# Editing a nanobody against a clostridial DUF2007 protein

Our target is a DUF2007 domain-containing protein from Clostridia, possibly just one domain of it: MFKLWNHSAGNKKKLVYTATGNGQYLKIIGILAERGIPYTTRNNSVLRSSGFLQDQFIQYEIYVDEKDAKRAKSAIFSSI

Our starting nanobody is: QVQLVESGGGLVQAGGSLRLSCAVSGRTSSISVLGWFRQAPGKEREFVAGIFVRSGSSYVADSAKGRFTISRDNAKNSVYLQMDSLKPEDTALYYCAAITEIYDSDTGELPATTYWGQGTQVTVSS

Look first at the site. The binder's CDR2 and framework meet a target helix running from Asn22 to Glu34, while CDR3 follows a target strand from Tyr39 to Arg42. Residues are numbered sequentially along each chain, without an antibody scheme. Every structure and change in binding here comes from computation, not experiment.

## Trial 1

We begin in CDR2, with asparagine in place of Gly50, which only grazes the target's Leu26. Carrying this edit, the binder is predicted to bind better, and it becomes the current lead.

Asn50 packs against Leu26 and hydrogen-bonds to its backbone, probably filling space that glycine leaves empty. Elsewhere, the binder's Val33 reaches the target's Ile29, while its Phe37 loses Gly30 and its Glu109 loses a salt bridge to Arg42.

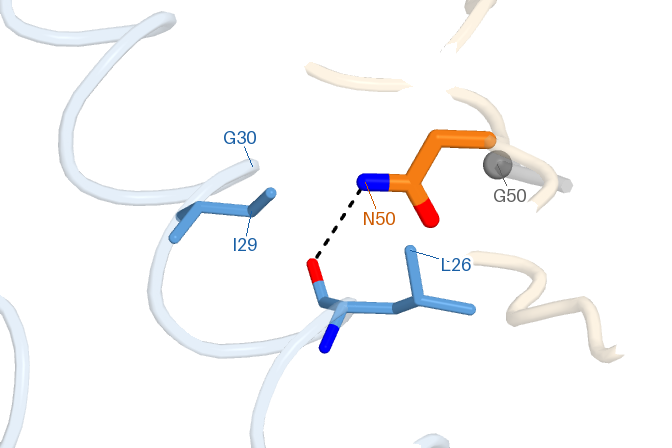
Asparagine in place of Gly50, with the old side chain gray, the new one orange, and target Leu26, Ile29 and Gly30 blue. Here and below, any dashes link polar atoms that lie close in one sampled model; the text follows the consensus of the predictions, so the two can differ.

## Trial 2

Next comes serine in place of Tyr59, a CDR2 residue resting on the target's Leu26 and Lys27. The variant's predicted affinity drops sharply.

No reliable pose emerges. Serine is presumably too small to cover those side chains as the ring does.

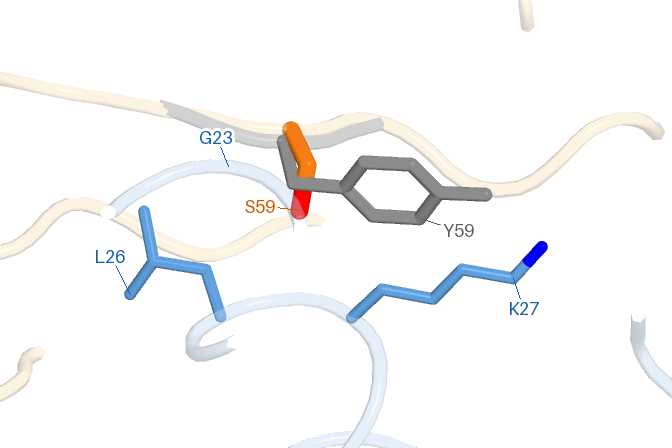
Serine in place of Tyr59, overlaid on the earlier pose, with target Leu26 and Lys27.

## Trial 3

Now take tyrosine in place of Asn50 and glutamate in place of Tyr59, both of which contact the target's Leu26. Predicted affinity turns out much lower.

The pose is uncertain. Crowding at 50 or lost packing at 59 could each be responsible.

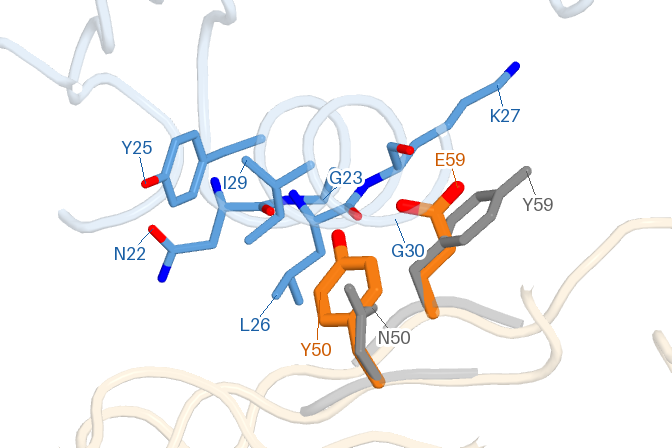
Tyrosine at 50 and glutamate at 59, overlaid on the earlier pose, with target Leu26 and Lys27.

## Trial 4

Here we have leucine in place of CDR2's Ser57, which packs against and hydrogen-bonds to the target's Asn22. The computed verdict is a heavy loss.

No placement is trustworthy. Leucine adds bulk and removes the hydroxyl, and either might hurt.

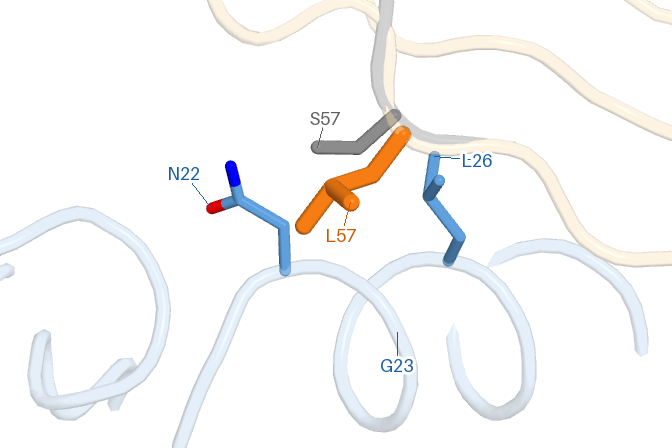
Leucine in place of Ser57, overlaid on the earlier pose, with target Asn22.

## Trial 5

This trial pairs methionine in place of Ile51 with threonine in place of Phe52, both in CDR2. Ile51 skims the target's Leu26, while Phe52 covers Asn22, Tyr25, Leu26 and Tyr60. So edited, the binder is expected to bind like the current lead, which stays.

Met51 remains marginal, and Thr52 keeps only Asn22 and Leu26. The ring's wider reach seems dispensable.

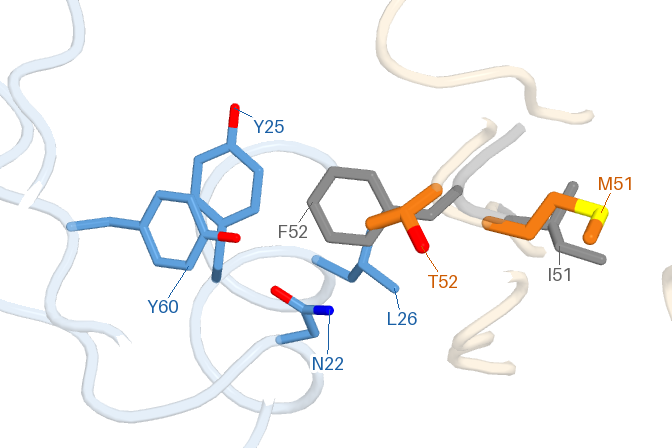
Methionine at 51 and threonine at 52, with target Asn22, Tyr25, Leu26 and Tyr60.

## Trial 6

In CDR3, consider leucine in place of Ile99, which brushes the target's Ile29 and Tyr39. Modelled affinity falls steeply.

There is no dependable pose, and such faint contacts don't explain why. Perhaps isoleucine's branching supports the loop.

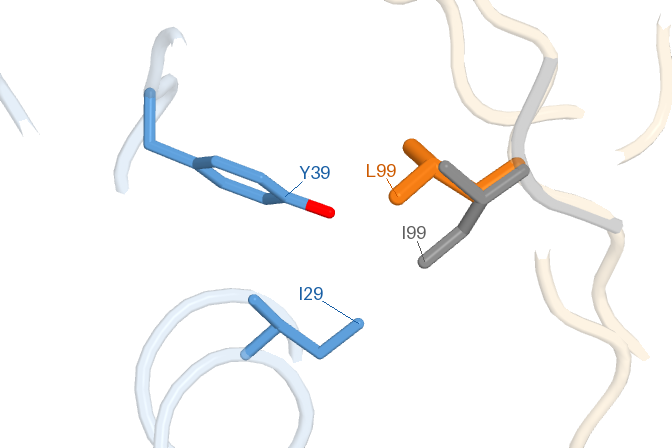
Leucine in place of Ile99, overlaid on the earlier pose, with target Ile29 and Tyr39.

## Trial 7

We return to the partner of the target's Asn22, with asparagine in place of Ser57. Affinity is predicted to be far lower.

The pose is again unresolved. Since polar asparagine fares like leucine, this spot probably needs something small.

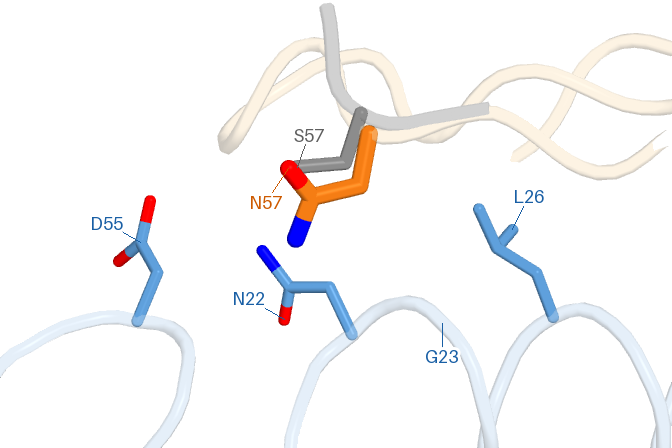
Asparagine in place of Ser57, overlaid on the earlier pose, with target Asn22 and Asp55.

## Trial 8

Now for aspartate in place of CDR3's Glu109, which in the current lead hardly meets the target's Thr40 and Thr41. The predicted result is a large loss.

No convincing complex appears. The charge is the same, so length may matter, though the contacts don't show how.

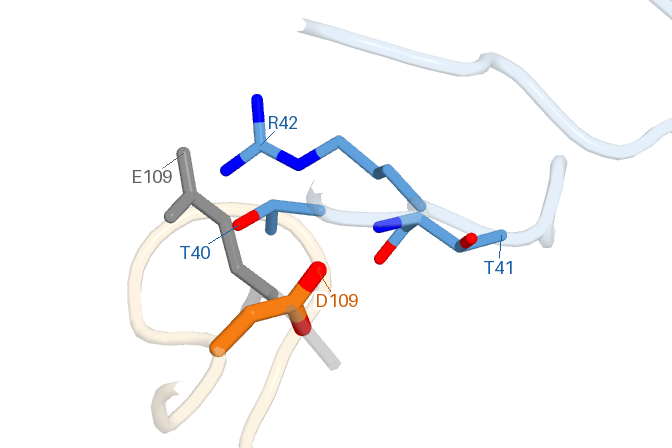
Aspartate in place of Glu109, overlaid on the earlier pose, with target Thr40, Thr41 and Arg42.

## Trial 9

Next door, we try alanine in place of Gly108, which just grazes the target's Arg42. With it, the binder is predicted to bind far worse.

The pose shifts, Ala108 makes no lasting contact, and the binder's Ser57 stops packing against Asn22. Why one methyl group does this is unclear.

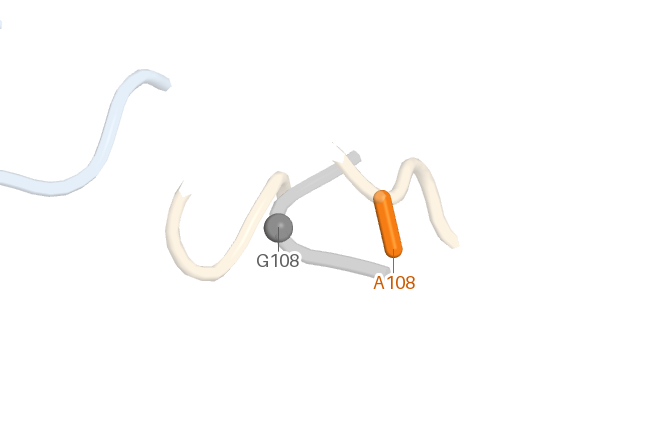
Alanine in place of Gly108, with the old binder overlaid on the new pose and no target residue near enough to draw.

## Trial 10

Back in CDR2 comes threonine in place of Ser58, at the fringe of the target's Leu26. Computed affinity decreases greatly.

The binder finds no credible pose, a result that so slight a contact leaves unexplained.

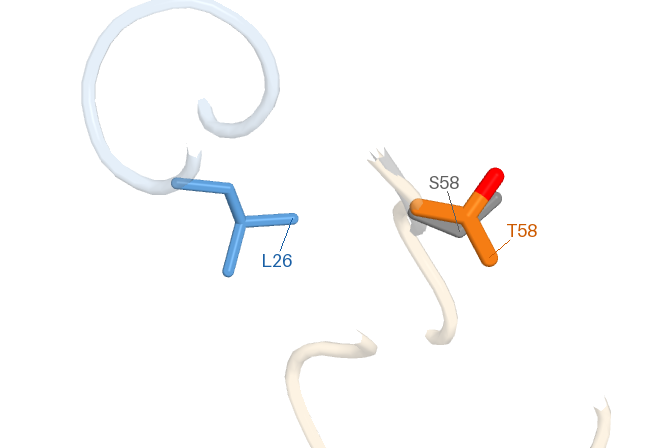
Threonine in place of Ser58, overlaid on the earlier pose, with target Leu26.

## Trial 11

Take methionine in place of Phe52 and tyrosine in place of Leu110. Phe52 lies against the target's Asn22, Tyr25, Leu26 and Tyr60; Leu110, in CDR3, packs against Thr41 and pairs with its backbone. Predicted affinity turns out higher, and both edits enter the current lead.

Met52 keeps all but Tyr60, and Tyr110 keeps only the backbone bond. Flexible methionine may fit the helix better, but this trial cannot apportion credit.

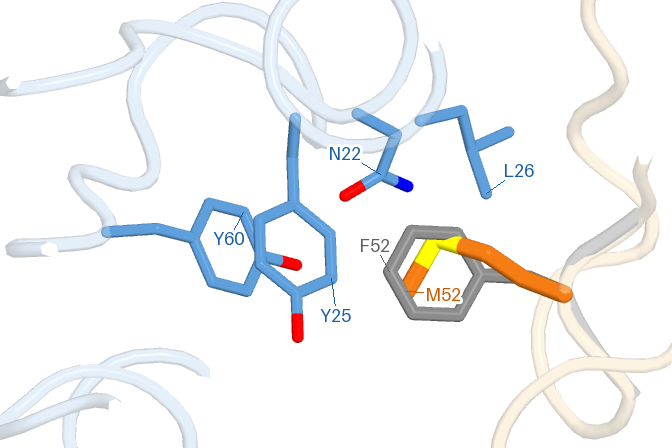
Methionine in place of Phe52, with target Asn22, Tyr25, Leu26 and Tyr60.

## Trial 12

Now we combine tryptophan in place of Tyr59 with aspartate in place of CDR3's Ala112. Tyr59 covers the target's Leu26 and Lys27; Ala112 packs against Tyr39 and pairs with its backbone. The modelled verdict is a severe loss.

Trp59 adds Gly23. Asp112 hydrogen-bonds to Thr41 but loses the backbone pairing, and the binder's Glu101 loses its hydrogen bond to Tyr25. Those lost bonds may outweigh the additions, though neither edit is isolated.

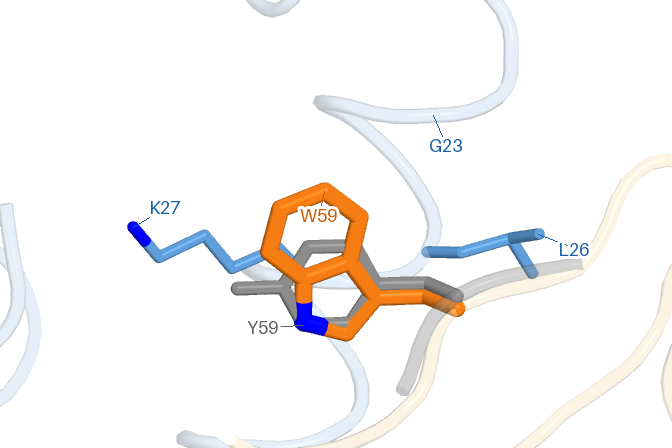
Tryptophan in place of Tyr59, with target Gly23, Leu26 and Lys27.

## Trial 13

Consider leucine in place of Asn50, which packs against the target's Leu26 and bonds to its backbone. This binder is expected to bind like the current lead, and Asn50 stays.

Leu50 keeps the packing without the bond. The binder's Phe47 trades packing on Glu34 for Ile31, and its Ser57 bonds to the target's Asp55. Filling the space at 50 may matter more than hydrogen bonding.

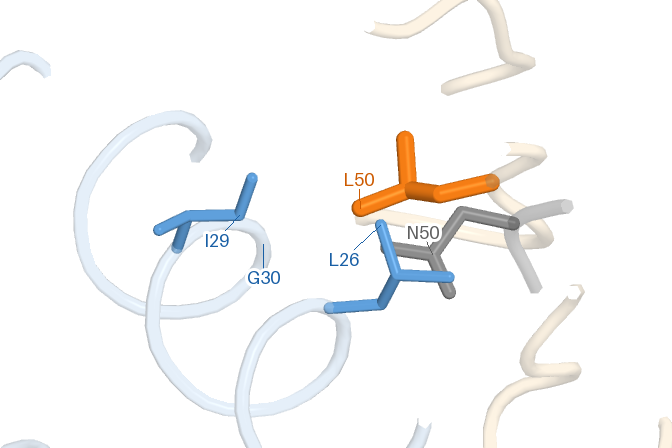
Leucine in place of Asn50, with target Leu26, Ile29 and Gly30.

## Trial 14

Here is a reversion, leucine in place of Tyr110, whose backbone pairs with the target's Thr41. Predicted affinity holds level, and Tyr110 stays.

Leucine keeps the pairing and regains packing against Thr41. The two side chains seem interchangeable, which points to Met52 as the source of trial 11's gain.

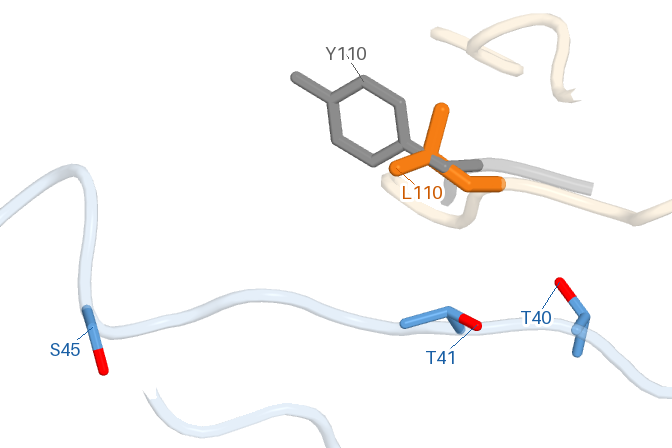
Leucine in place of Tyr110, with target Thr40 and Thr41.

## Trial 15

Next are lysine in place of Ile51, which skims the target's Leu26, and methionine in place of Tyr59, which covers Leu26 and Lys27. Computed affinity comes out far lower.

The pose moves. Met59 keeps both partners, while Lys51 has no stable contact. The new charge or the missing ring could be the cause.

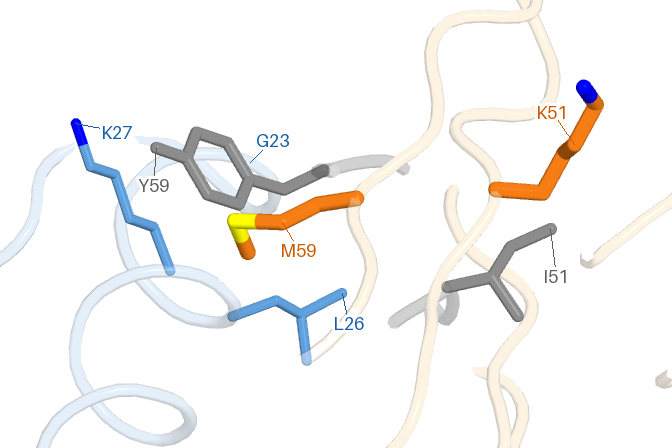
Lysine at 51 and methionine at 59, with target Gly23, Leu26 and Lys27.

## Trial 16

In CDR3 we try valine in place of Pro111, which only brushes the target's Tyr39 and Thr40. The predicted verdict is a gain, and Val111 joins the current lead.

Valine packs against Thr40, and the binder's Thr107 gains a backbone hydrogen bond with Arg42. Valine suits extended backbones, so it may help the loop lie along the strand.

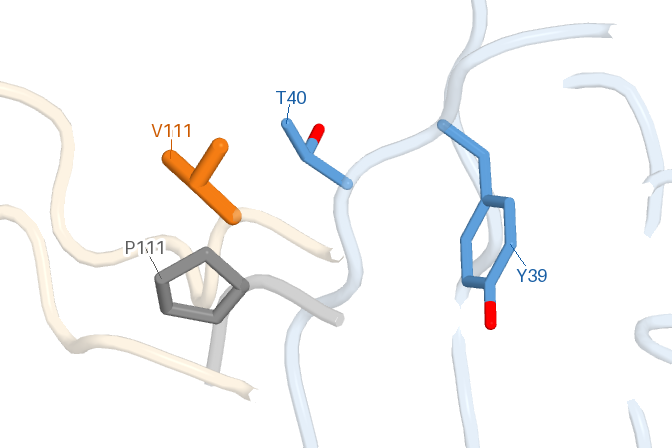
Valine in place of Pro111, with target Tyr39 and Thr40.

## Trial 17

Now comes serine in place of Asp106, a CDR3 residue without a persistent target contact. Carrying it, the binder is predicted to match the current lead, which stays.

Serine finds no partner either, so the charge here seems unimportant.

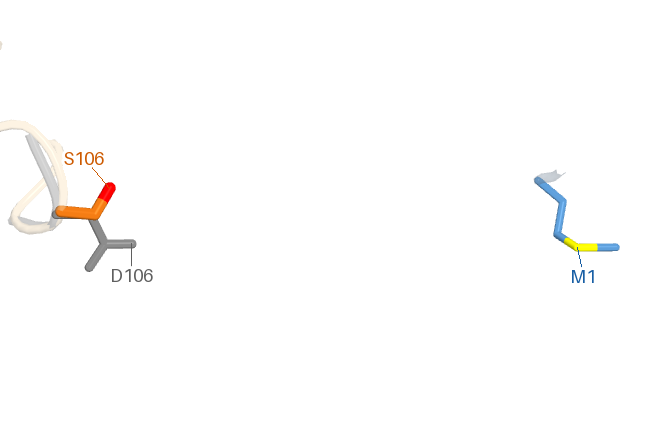
Serine in place of Asp106, with target Met1.

## Trial 18

We pair proline in place of Gly108, which grazes the target's Arg42, with isoleucine in place of Val111, which rests on Thr40. Modelled affinity is maintained, and neither edit is kept.

Ile111 preserves the packing. Pro108 gains a backbone hydrogen bond with Arg42 as the binder's Thr107 loses its own, plausibly an even trade.

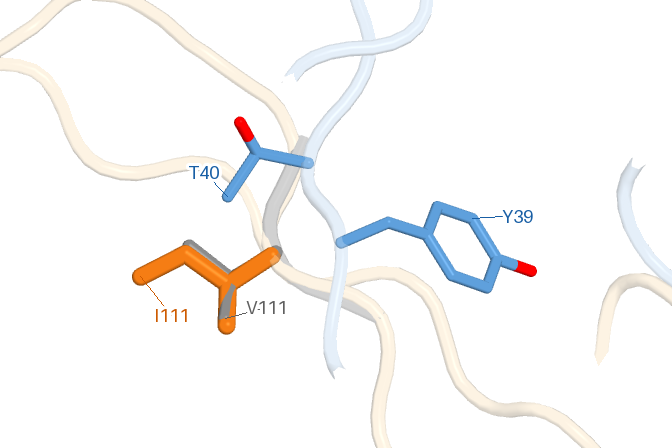
Isoleucine in place of Val111, with target Tyr39 and Thr40.

## Trial 19

Take isoleucine in place of Asp106, which has no regular partner, and threonine in place of Gly108, at the edge of the target's Arg42. Predicted affinity is essentially unchanged, so the current lead stands.

Ile106 stays unengaged, while Thr108 hydrogen-bonds with Arg42 to no evident benefit. Glycine is apparently not essential at 108, at least in this later design.

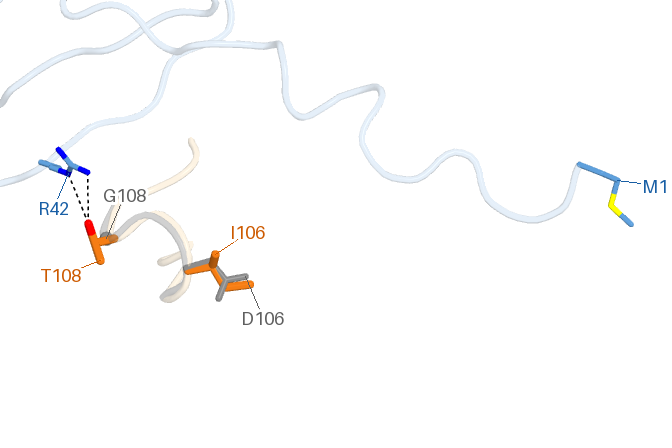
Isoleucine at 106 and threonine at 108, with target Met1 and Arg42.

## What this target wants

The best design comes from trial 16 and carries Asn50, Met52, Tyr110 and Val111. Its interface is confidently modelled, and it is predicted to bind far better than the start: QVQLVESGGGLVQAGGSLRLSCAVSGRTSSISVLGWFRQAPGKEREFVANIMVRSGSSYVADSAKGRFTISRDNAKNSVYLQMDSLKPEDTALYYCAAITEIYDSDTGEYVATTYWGQGTQVTVSS

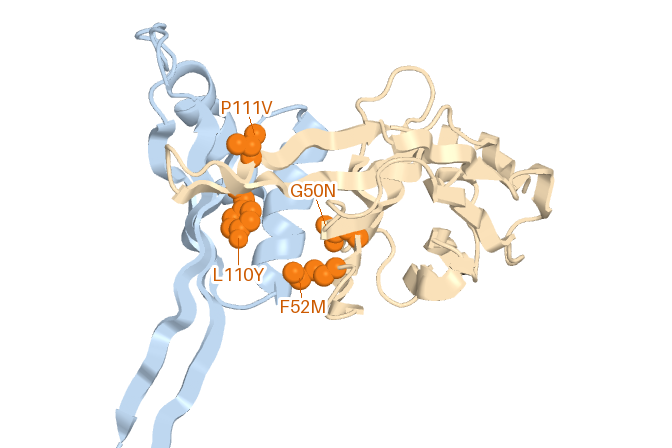
The final complex, target pale blue and binder pale orange, with side chains that differ from the start as orange spheres.

Along the target's helix, the predictions favor surrounding Leu26: medium-sized asparagine or leucine at binder position 50, methionine at 52, and tyrosine at 59, which also covers Lys27. They favor small serine at 57, facing Asn22. The binder's Val33, Phe37, Arg45, Phe47, Ser55 and Glu101 also hold this helix, but go untested.

Along the target's strand, they favor backbone pairing from binder residues 110 and 112 to Thr41 and Tyr39. Leucine or tyrosine serves at 110, and a branched hydrophobic residue such as valine suits 111, against Thr40. Position 106 looks tolerant.

They argue against enlarging Ser57, putting alanine at 108, or replacing Tyr59 or Ala112, although the evidence for 112 and most of that for 59 comes from paired edits. And they warn that lightly engaged residues need not be free to change: even conservative swaps at Ser58, Ile99 and Glu109 bring large predicted losses.